# Substitutions in a minibinder against a Methanothrix nucleotidyl transferase domain protein

The target was a polymerase nucleotidyl transferase domain-containing protein from Methanothrix, and the binder was a helical miniprotein of 65 residues.

Target sequence: MQFLAEPSWKKRVLGVLLYGSWARGDAGPDSDIDLCLVAPVAEDRAGLWREFVSHLRSEKYDLRIFEILPLYIKMAVIEEGSVLWSRDILELYEYFYPFRREWDDQKHRHTLSAGEVKELISAARRTRAGGGP

Starting binder sequence: MTEAERTIERVVRGFARRLLDGALSPEDRRKYAAGARAFLALLRLILPPETPFIQRQFAEYERLT

This is the structural model for those sequences.
């Protein structure tokens, strides 16, 4: 029986995403299965984490709680991850949208072009190769 | 087919390719097989287990082992 269909779980869990090397398709033999649990209204996220882990019966999983992740990691989950389950996929995408807006605002202010990044790397290499004071 | 189902198929097919690779060491084959078992067990926990899609994924794994 699928435990996520139970009311107490549906109230607390909005989505389960696969991300990382498994979602990209480049997992090696030692790669963990990276899972992210999306729980916008959970009051005890550590307890929720423990409950979810109790259903998993393998050391292969690395379970994260979306809401406690730094924004850049949240965006990696959003952009690179794949939804395995959601109680409501439209609600999940609506929940993600404000994080995308915040990220785009920060990214716009601080993002360098690919050419700018290459120039900074080249300049850093010239400085490091030239040595000390 | 849903995006979740497409992702699941891609992951299972990735296992199939790796498990059929004759160059794998026995240790790496065991690790990939353990990973595949864990992923399929996850699917039983989060998706309805009686759907034809889920049954096909388990059948694919059985064929590989």

The binder met the site with two helices. Helix 1 ran from target S82 and L84 past W22 to the loop at G25 and A27. Helix 2 began at target P29 and D30, crossed K60 and Y61, and ended on a largely hydrophobic surface around L35, H55 and L56.

All structures and binding outcomes described here were predicted computationally, and none was measured. Each step was made on the current lead, the best design up to that point, and compared with it. Substitutions always refer to the binder.

## 1. D28H

D28H, early in helix 2, ranked about the same as the starting design and was not kept. Histidine lay against target P29 just as aspartate had, suggesting that this contact did not require a negative charge.

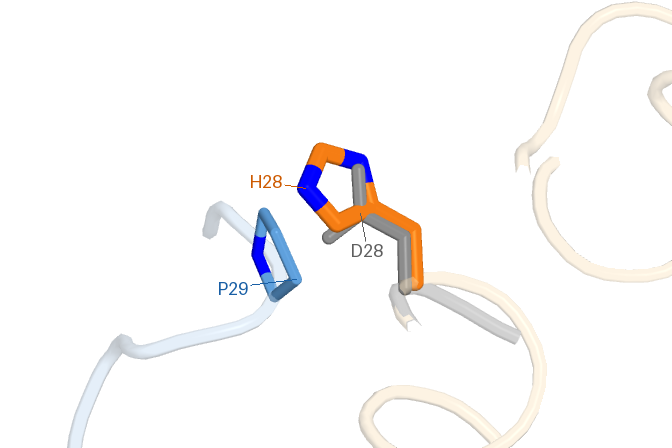
D28H beside target P29, with the old side chain in gray, the new one in orange and the target in blue. The close-ups each come from a single predicted structure, whose polar contacts are dashed; the description keeps to bonds found in a majority of the models.

## 2. L42T + T51S

L42T + T51S ranked far worse and was discarded. In helix 2, L42 had rested against target L35 and Y61. Threonine hydrogen-bonded to target Y61 but no longer reached L35, probably a poor exchange on a hydrophobic surface. Binder loop position 51 made no lasting contact with either side chain, so L42T was the likelier cause, although it was not tested alone.

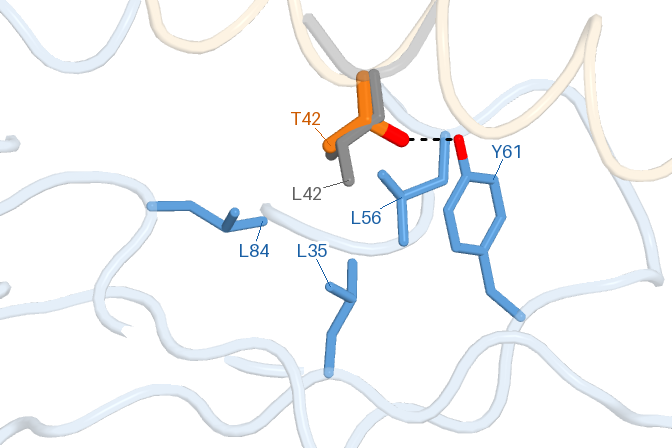
L42T among target L35, L56, Y61 and L84.

## 3. A4L + L45K

A4L + L45K was expected to reduce affinity, and the starting design remained the lead. Either side chain at binder position 4 touched target L84. In helix 2, K45 gained hydrogen bonds to the backbone of target F3 and H55, but lost leucine's contact with L56 and brought a positive charge near target R57. Repulsion and lost packing may have outweighed the new bonds, though A4L could also have contributed.

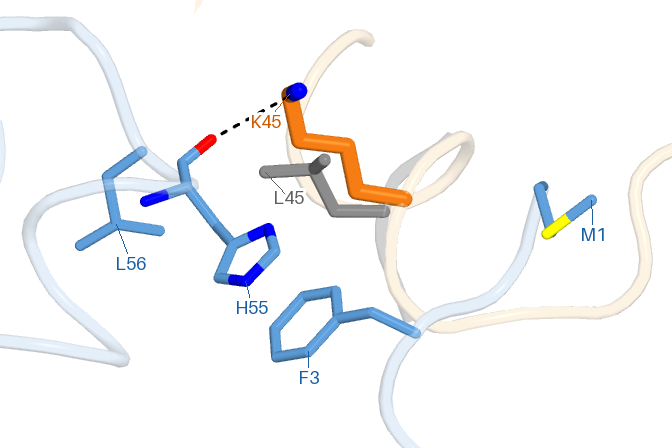
L45K with target M1, F3, H55 and L56.

## 4. T7N

T7N, in helix 1, was expected to enhance affinity greatly, and the variant became the current lead. Threonine had hydrogen-bonded to target S82. Asparagine stayed against S82 but bonded to the backbone of target V83 instead, while binder L45 lost contact with target F3. The longer amide side chain plausibly suited this target strand because it could reach a main-chain group held in fixed geometry.

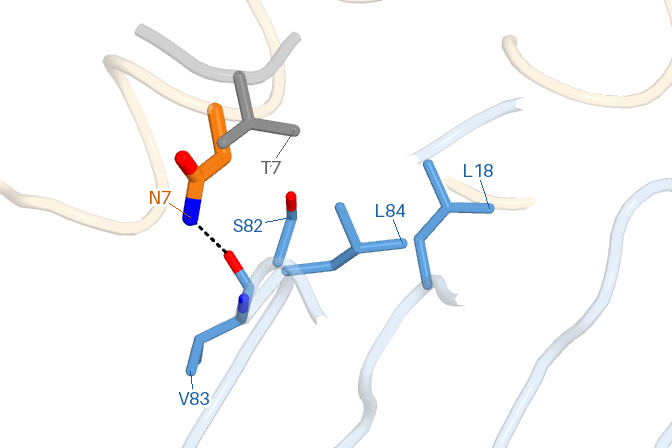
T7N with target L18, S82, V83 and L84.

## 5. G22P + P48D

G22P + P48D ranked better, and both substitutions joined N7 in the current lead. Neither loop position had a persistent target contact before or after, so the contacts did not explain the gain. Adding or removing proline changes backbone freedom and may have altered how the helices were presented, but neither substitution could be credited separately.

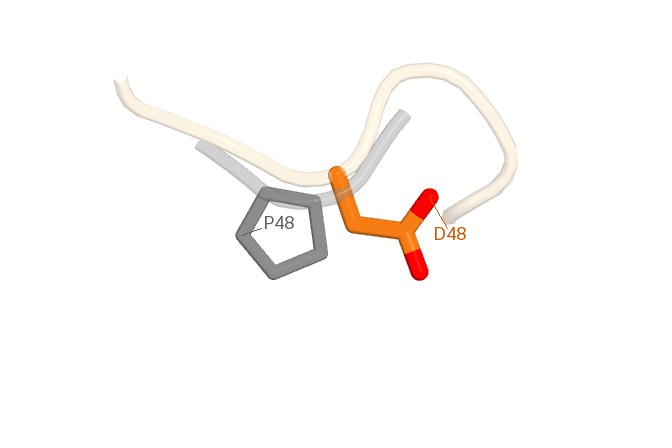
P48D in a binder loop, with no target residue near enough to be drawn.

## 6. F15H + L45M

F15H + L45M left the ranking essentially unchanged and was not adopted. In helix 1, histidine preserved a ring against target W22. M45 retained target F52 and H55 but lost L56. Elsewhere, binder V11 gained contact with target L18 and W22, while binder R18 and Y32 lost theirs with W22. These exchanges may have roughly balanced.

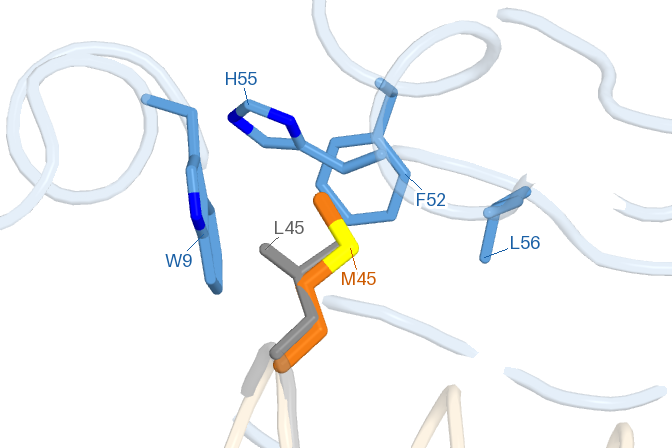
L45M with target W9, F52, H55 and L56.

## 7. Y32H + L47I

Y32H + L47I was expected neither to help nor to hurt, and the lead stood. The smaller ring of H32 still covered target G28 and P29 but did not extend to W22. In the loop after helix 2, I47 gave up target W85 and only grazed L84. New contacts from helix 1 to target L18, V83 and L84 possibly compensated.

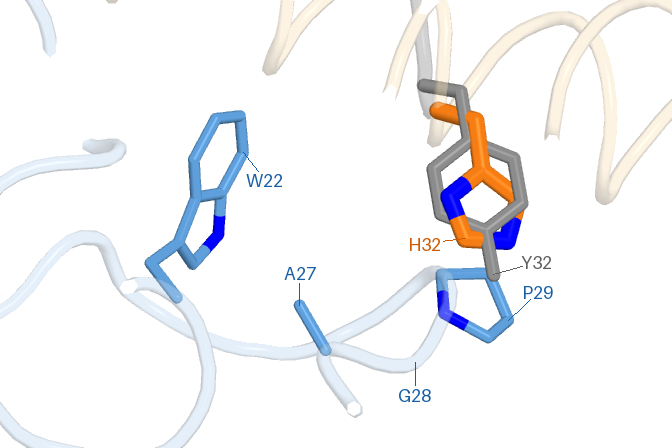
Y32H beside target W22, A27, G28 and P29.

## 8. G35S

G35S ranked level with the current lead and was set aside. Glycine in helix 2 had made only marginal contact with target I33 and K60, whereas serine hydrogen-bonded to K60. A bond that replaces similar bonds to water often yields little, which may have been the case here.

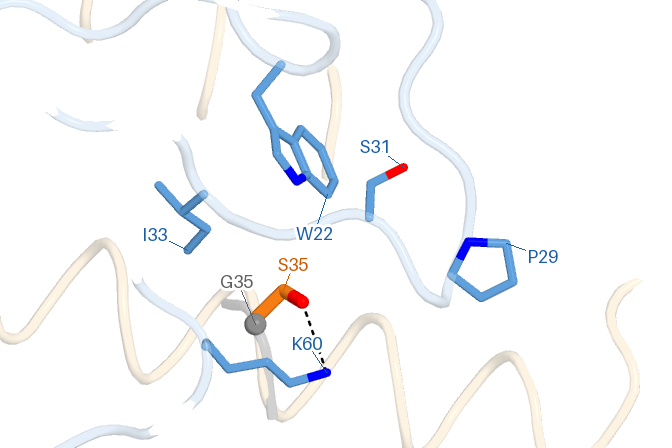
G35S with target W22, P29, S31, I33 and K60.

## 9. R10Y

R10Y made no appreciable difference to predicted affinity and was not retained. Arginine in helix 1 had hydrogen-bonded to target S82, while tyrosine leaned on target G25. Either the bond was dispensable or the ring's contact with the loop made up for it.

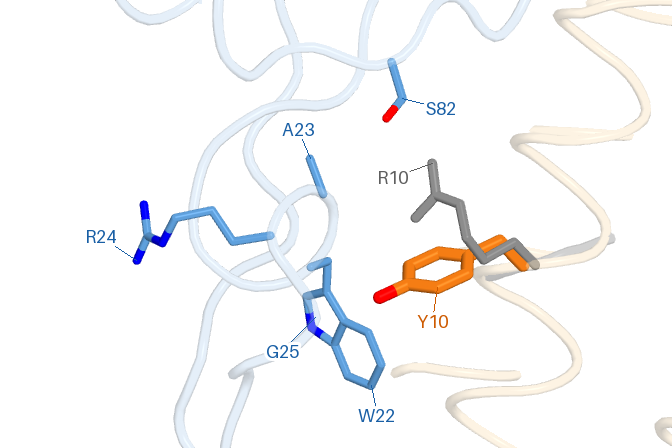
R10Y with target W22, A23, R24, G25 and S82.

## 10. K31R

K31R, in helix 2, ranked about equal to the lead, so lysine stayed. Arginine reproduced both the packing against target P29 and D30 and the salt bridge to D30, consistent with either long, positive side chain suiting this acidic loop. A backbone hydrogen bond from binder F39 to target Y61 disappeared without evident cost.

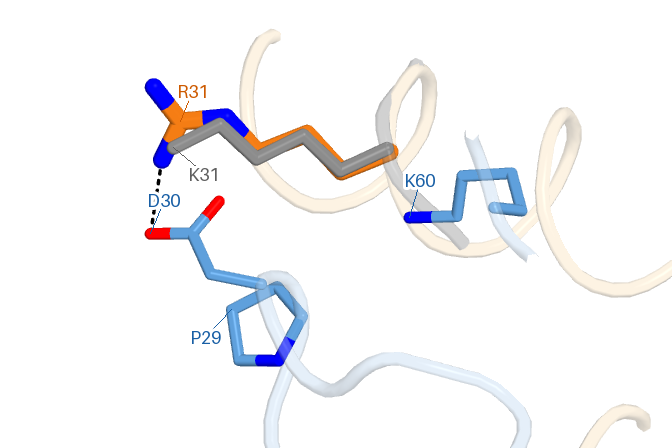
K31R beside target P29, D30 and K60.

## 11. V11M

V11M was expected to leave affinity much as it was and was not carried forward. Valine in helix 1 had only brushed target L18, and the longer methionine settled against both L18 and W22. Binder R10, however, lost its hydrogen bond to target S82, and the fuller packing brought no net advantage.

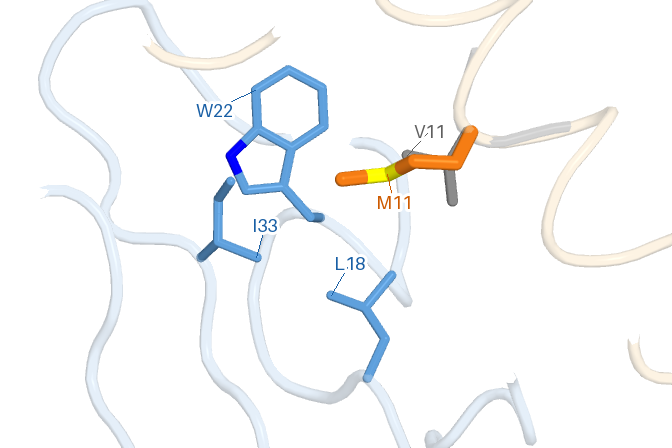
V11M with target L18, W22 and I33.

## 12. I8V + L45H

I8V + L45H was expected to hurt and was rejected. V8 in helix 1 met target L84 more fully than isoleucine had. H45 left target F52 and L56 and hydrogen-bonded to the backbone of F3 and H55, while binder I46 lost target W9. The resemblance to K45 in step 3 suggested that polar bonds were a poor replacement for hydrophobic packing here, although neither substitution was tested alone.

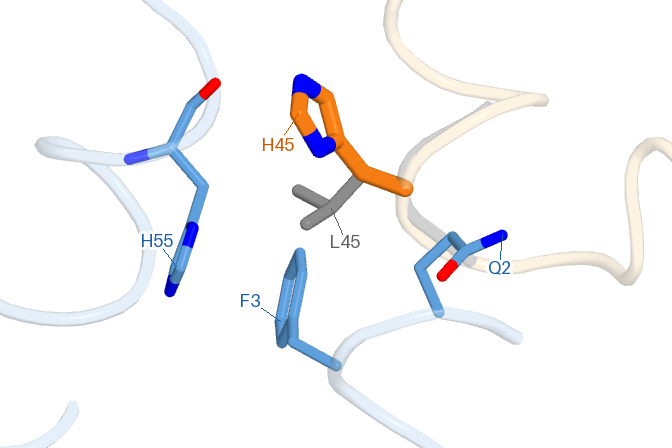
L45H with target Q2, F3 and H55, the old binder superimposed on the new pose.

## 13. E3I + L45I

With E3I + L45I the ranking hardly moved, and the lead was unchanged. Near the start of helix 1, I3 replaced glutamate's hydrogen bond to target Y93 with nonpolar contact. I45 kept target H55 and L56 and exchanged F52 for W9. As with methionine, an aliphatic side chain of similar size appeared acceptable at position 45.

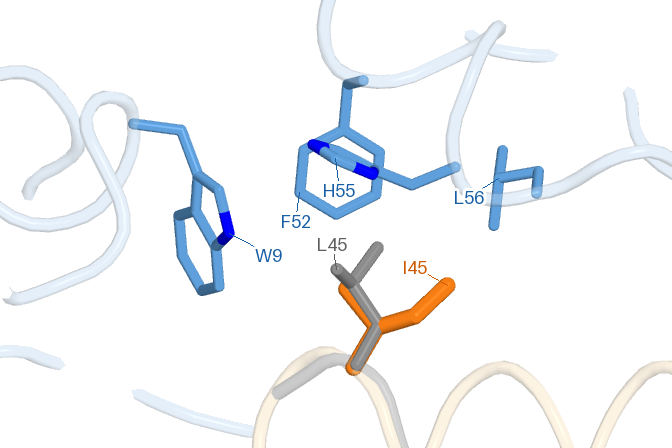
L45I among target W9, F52, H55 and L56.

## 14. N7T + Y32L

N7T + Y32L ranked worse and was dropped. Returning to threonine removed the hydrogen bond to the backbone of target V83. L32 touched target P29 but not W22 or G28, and binder R18 lost its contact with target W22 and its bond to G25. Step 4 made position 7 a likely contributor, while the effect of losing the ring at position 32 remained unresolved.

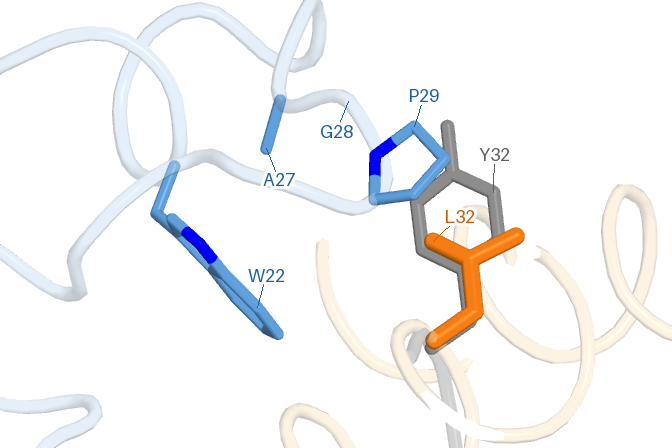
Y32L beside target W22, A27, G28 and P29.

## 15. N7I + L45F

N7I + L45F was expected to reduce affinity and was not kept. I7 still lay against target S82, but its side chain could not hydrogen-bond to V83. Binder E3 and R10 also lost their bonds to target Y93 and S82, respectively. F45 stayed on the hydrophobic surface, trading target L56 for W9. Poorer anchoring of helix 1 was a plausible explanation, though the bulk of phenylalanine could not be excluded.

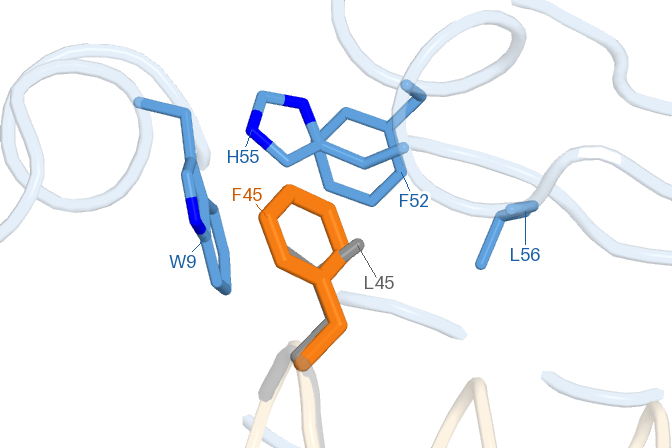
L45F with target W9, F52, H55 and L56.

## 16. Y32A + G35W

Y32A + G35W ranked worse, leaving the lead in place. Alanine gave up tyrosine's contacts with target W22, G28 and P29. One helical turn away, W35 spread over target W22, P29 through I33, and K60, and bonded to the backbone of P29. Binder R18 and K31 meanwhile lost some of their contacts in this region. The tryptophan may have failed to replace the tyrosine, or may itself have crowded the loop.

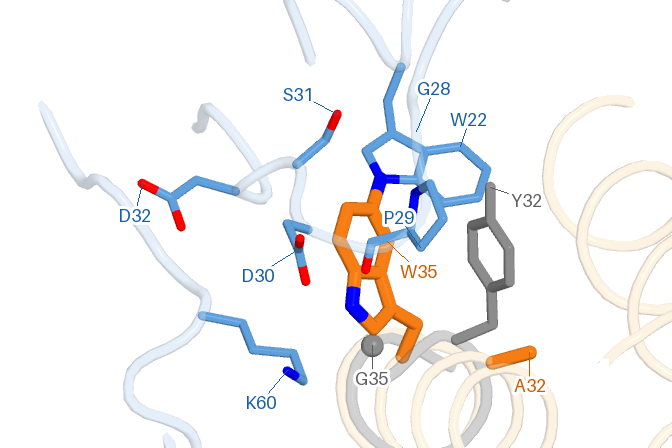
G35W and Y32A with target W22, G28, P29, D30, S31, D32 and K60.

## 17. I8W

I8W was expected to hurt binding and was discarded. Where isoleucine had scarcely reached target L84, tryptophan pressed against it and hydrogen-bonded to its backbone. Binder F39, however, lost target L84 and its backbone bond to target Y61, and met L18, W22 and I33 instead. That bond had been lost harmlessly in step 10, so wider repacking around the large indole seemed the likelier cost.

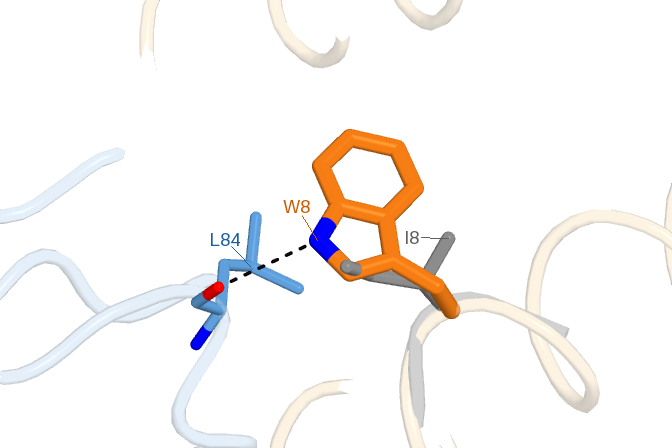
I8W beside target L84.

## 18. Y61V

Y61V ranked better and was incorporated into the current lead. This position lay in binder helix 3 and was distinct from target Y61. Neither tyrosine nor valine made sustained contact with the target, so any explanation, such as a change in the binder's own packing, remained conjecture.

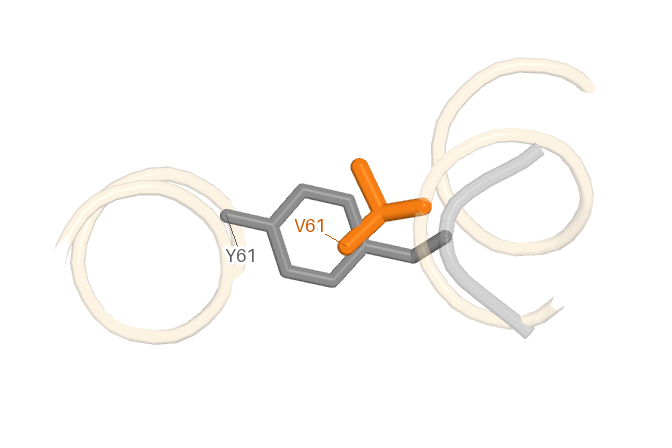
Binder Y61V, with no target residue close enough to be shown.

## 19. A38V

A38V, in helix 2, ranked on a par with the lead and was not adopted. Valine kept alanine's contacts with target K60 and Y61 and added I33 and S58. The backbone hydrogen bonds from binder positions 38 and 39 to target Y61 were lost, however, perhaps cancelling the benefit of the larger side chain.

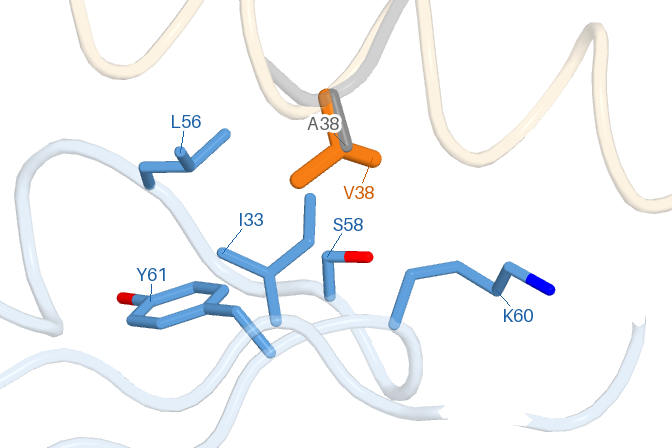
A38V with target I33, L56, S58, K60 and Y61.

## The final design and the preferences of the site

The best design was the lead from step 18, carrying T7N + G22P + P48D + Y61V. It ranked far better than the start, and its interface was predicted with confidence.

Final binder sequence: MTEAERNIERVVRGFARRLLDPALSPEDRRKYAAGARAFLALLRLILDPETPFIQRQFAEVERLT

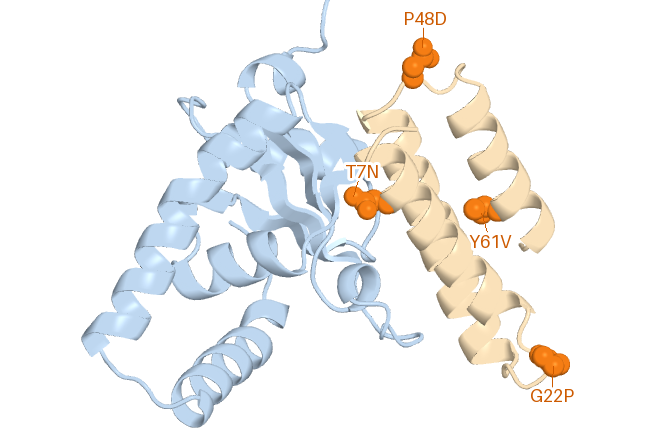
The final complex, with the target in pale blue, the binder in pale orange and the side chains that differ from the start as orange spheres.

In helix 1, the predictions most clearly favored asparagine at position 7, within reach of the backbone of target V83. Further along, binder F15 and R18 lay against target W22, with R18 also bonding to the backbone of the adjoining loop. On helix 2, the favored designs faced that loop with a positive side chain at position 31 for target D30 and a ring at position 32 for G28 and P29.

The other end of helix 2 favored hydrophobic side chains: leucine at position 42 against target L35, L56 and Y61, and leucine, isoleucine or methionine at position 45. Binder F39 and I46 extended this packing to target L84, although neither was varied. Away from the interface, the predictions favored P22 with D48, and V61.

The predictions disfavored tryptophan at position 8 and, on the less certain evidence of paired substitutions, polar residues at positions 42 and 45 or the exchange of Y32 for a bulky residue at position 35. Additional contacts alone were a poor guide, and the best-ranked designs combined the hydrogen bond from N7 with moderately sized nonpolar side chains on the target's hydrophobic surface.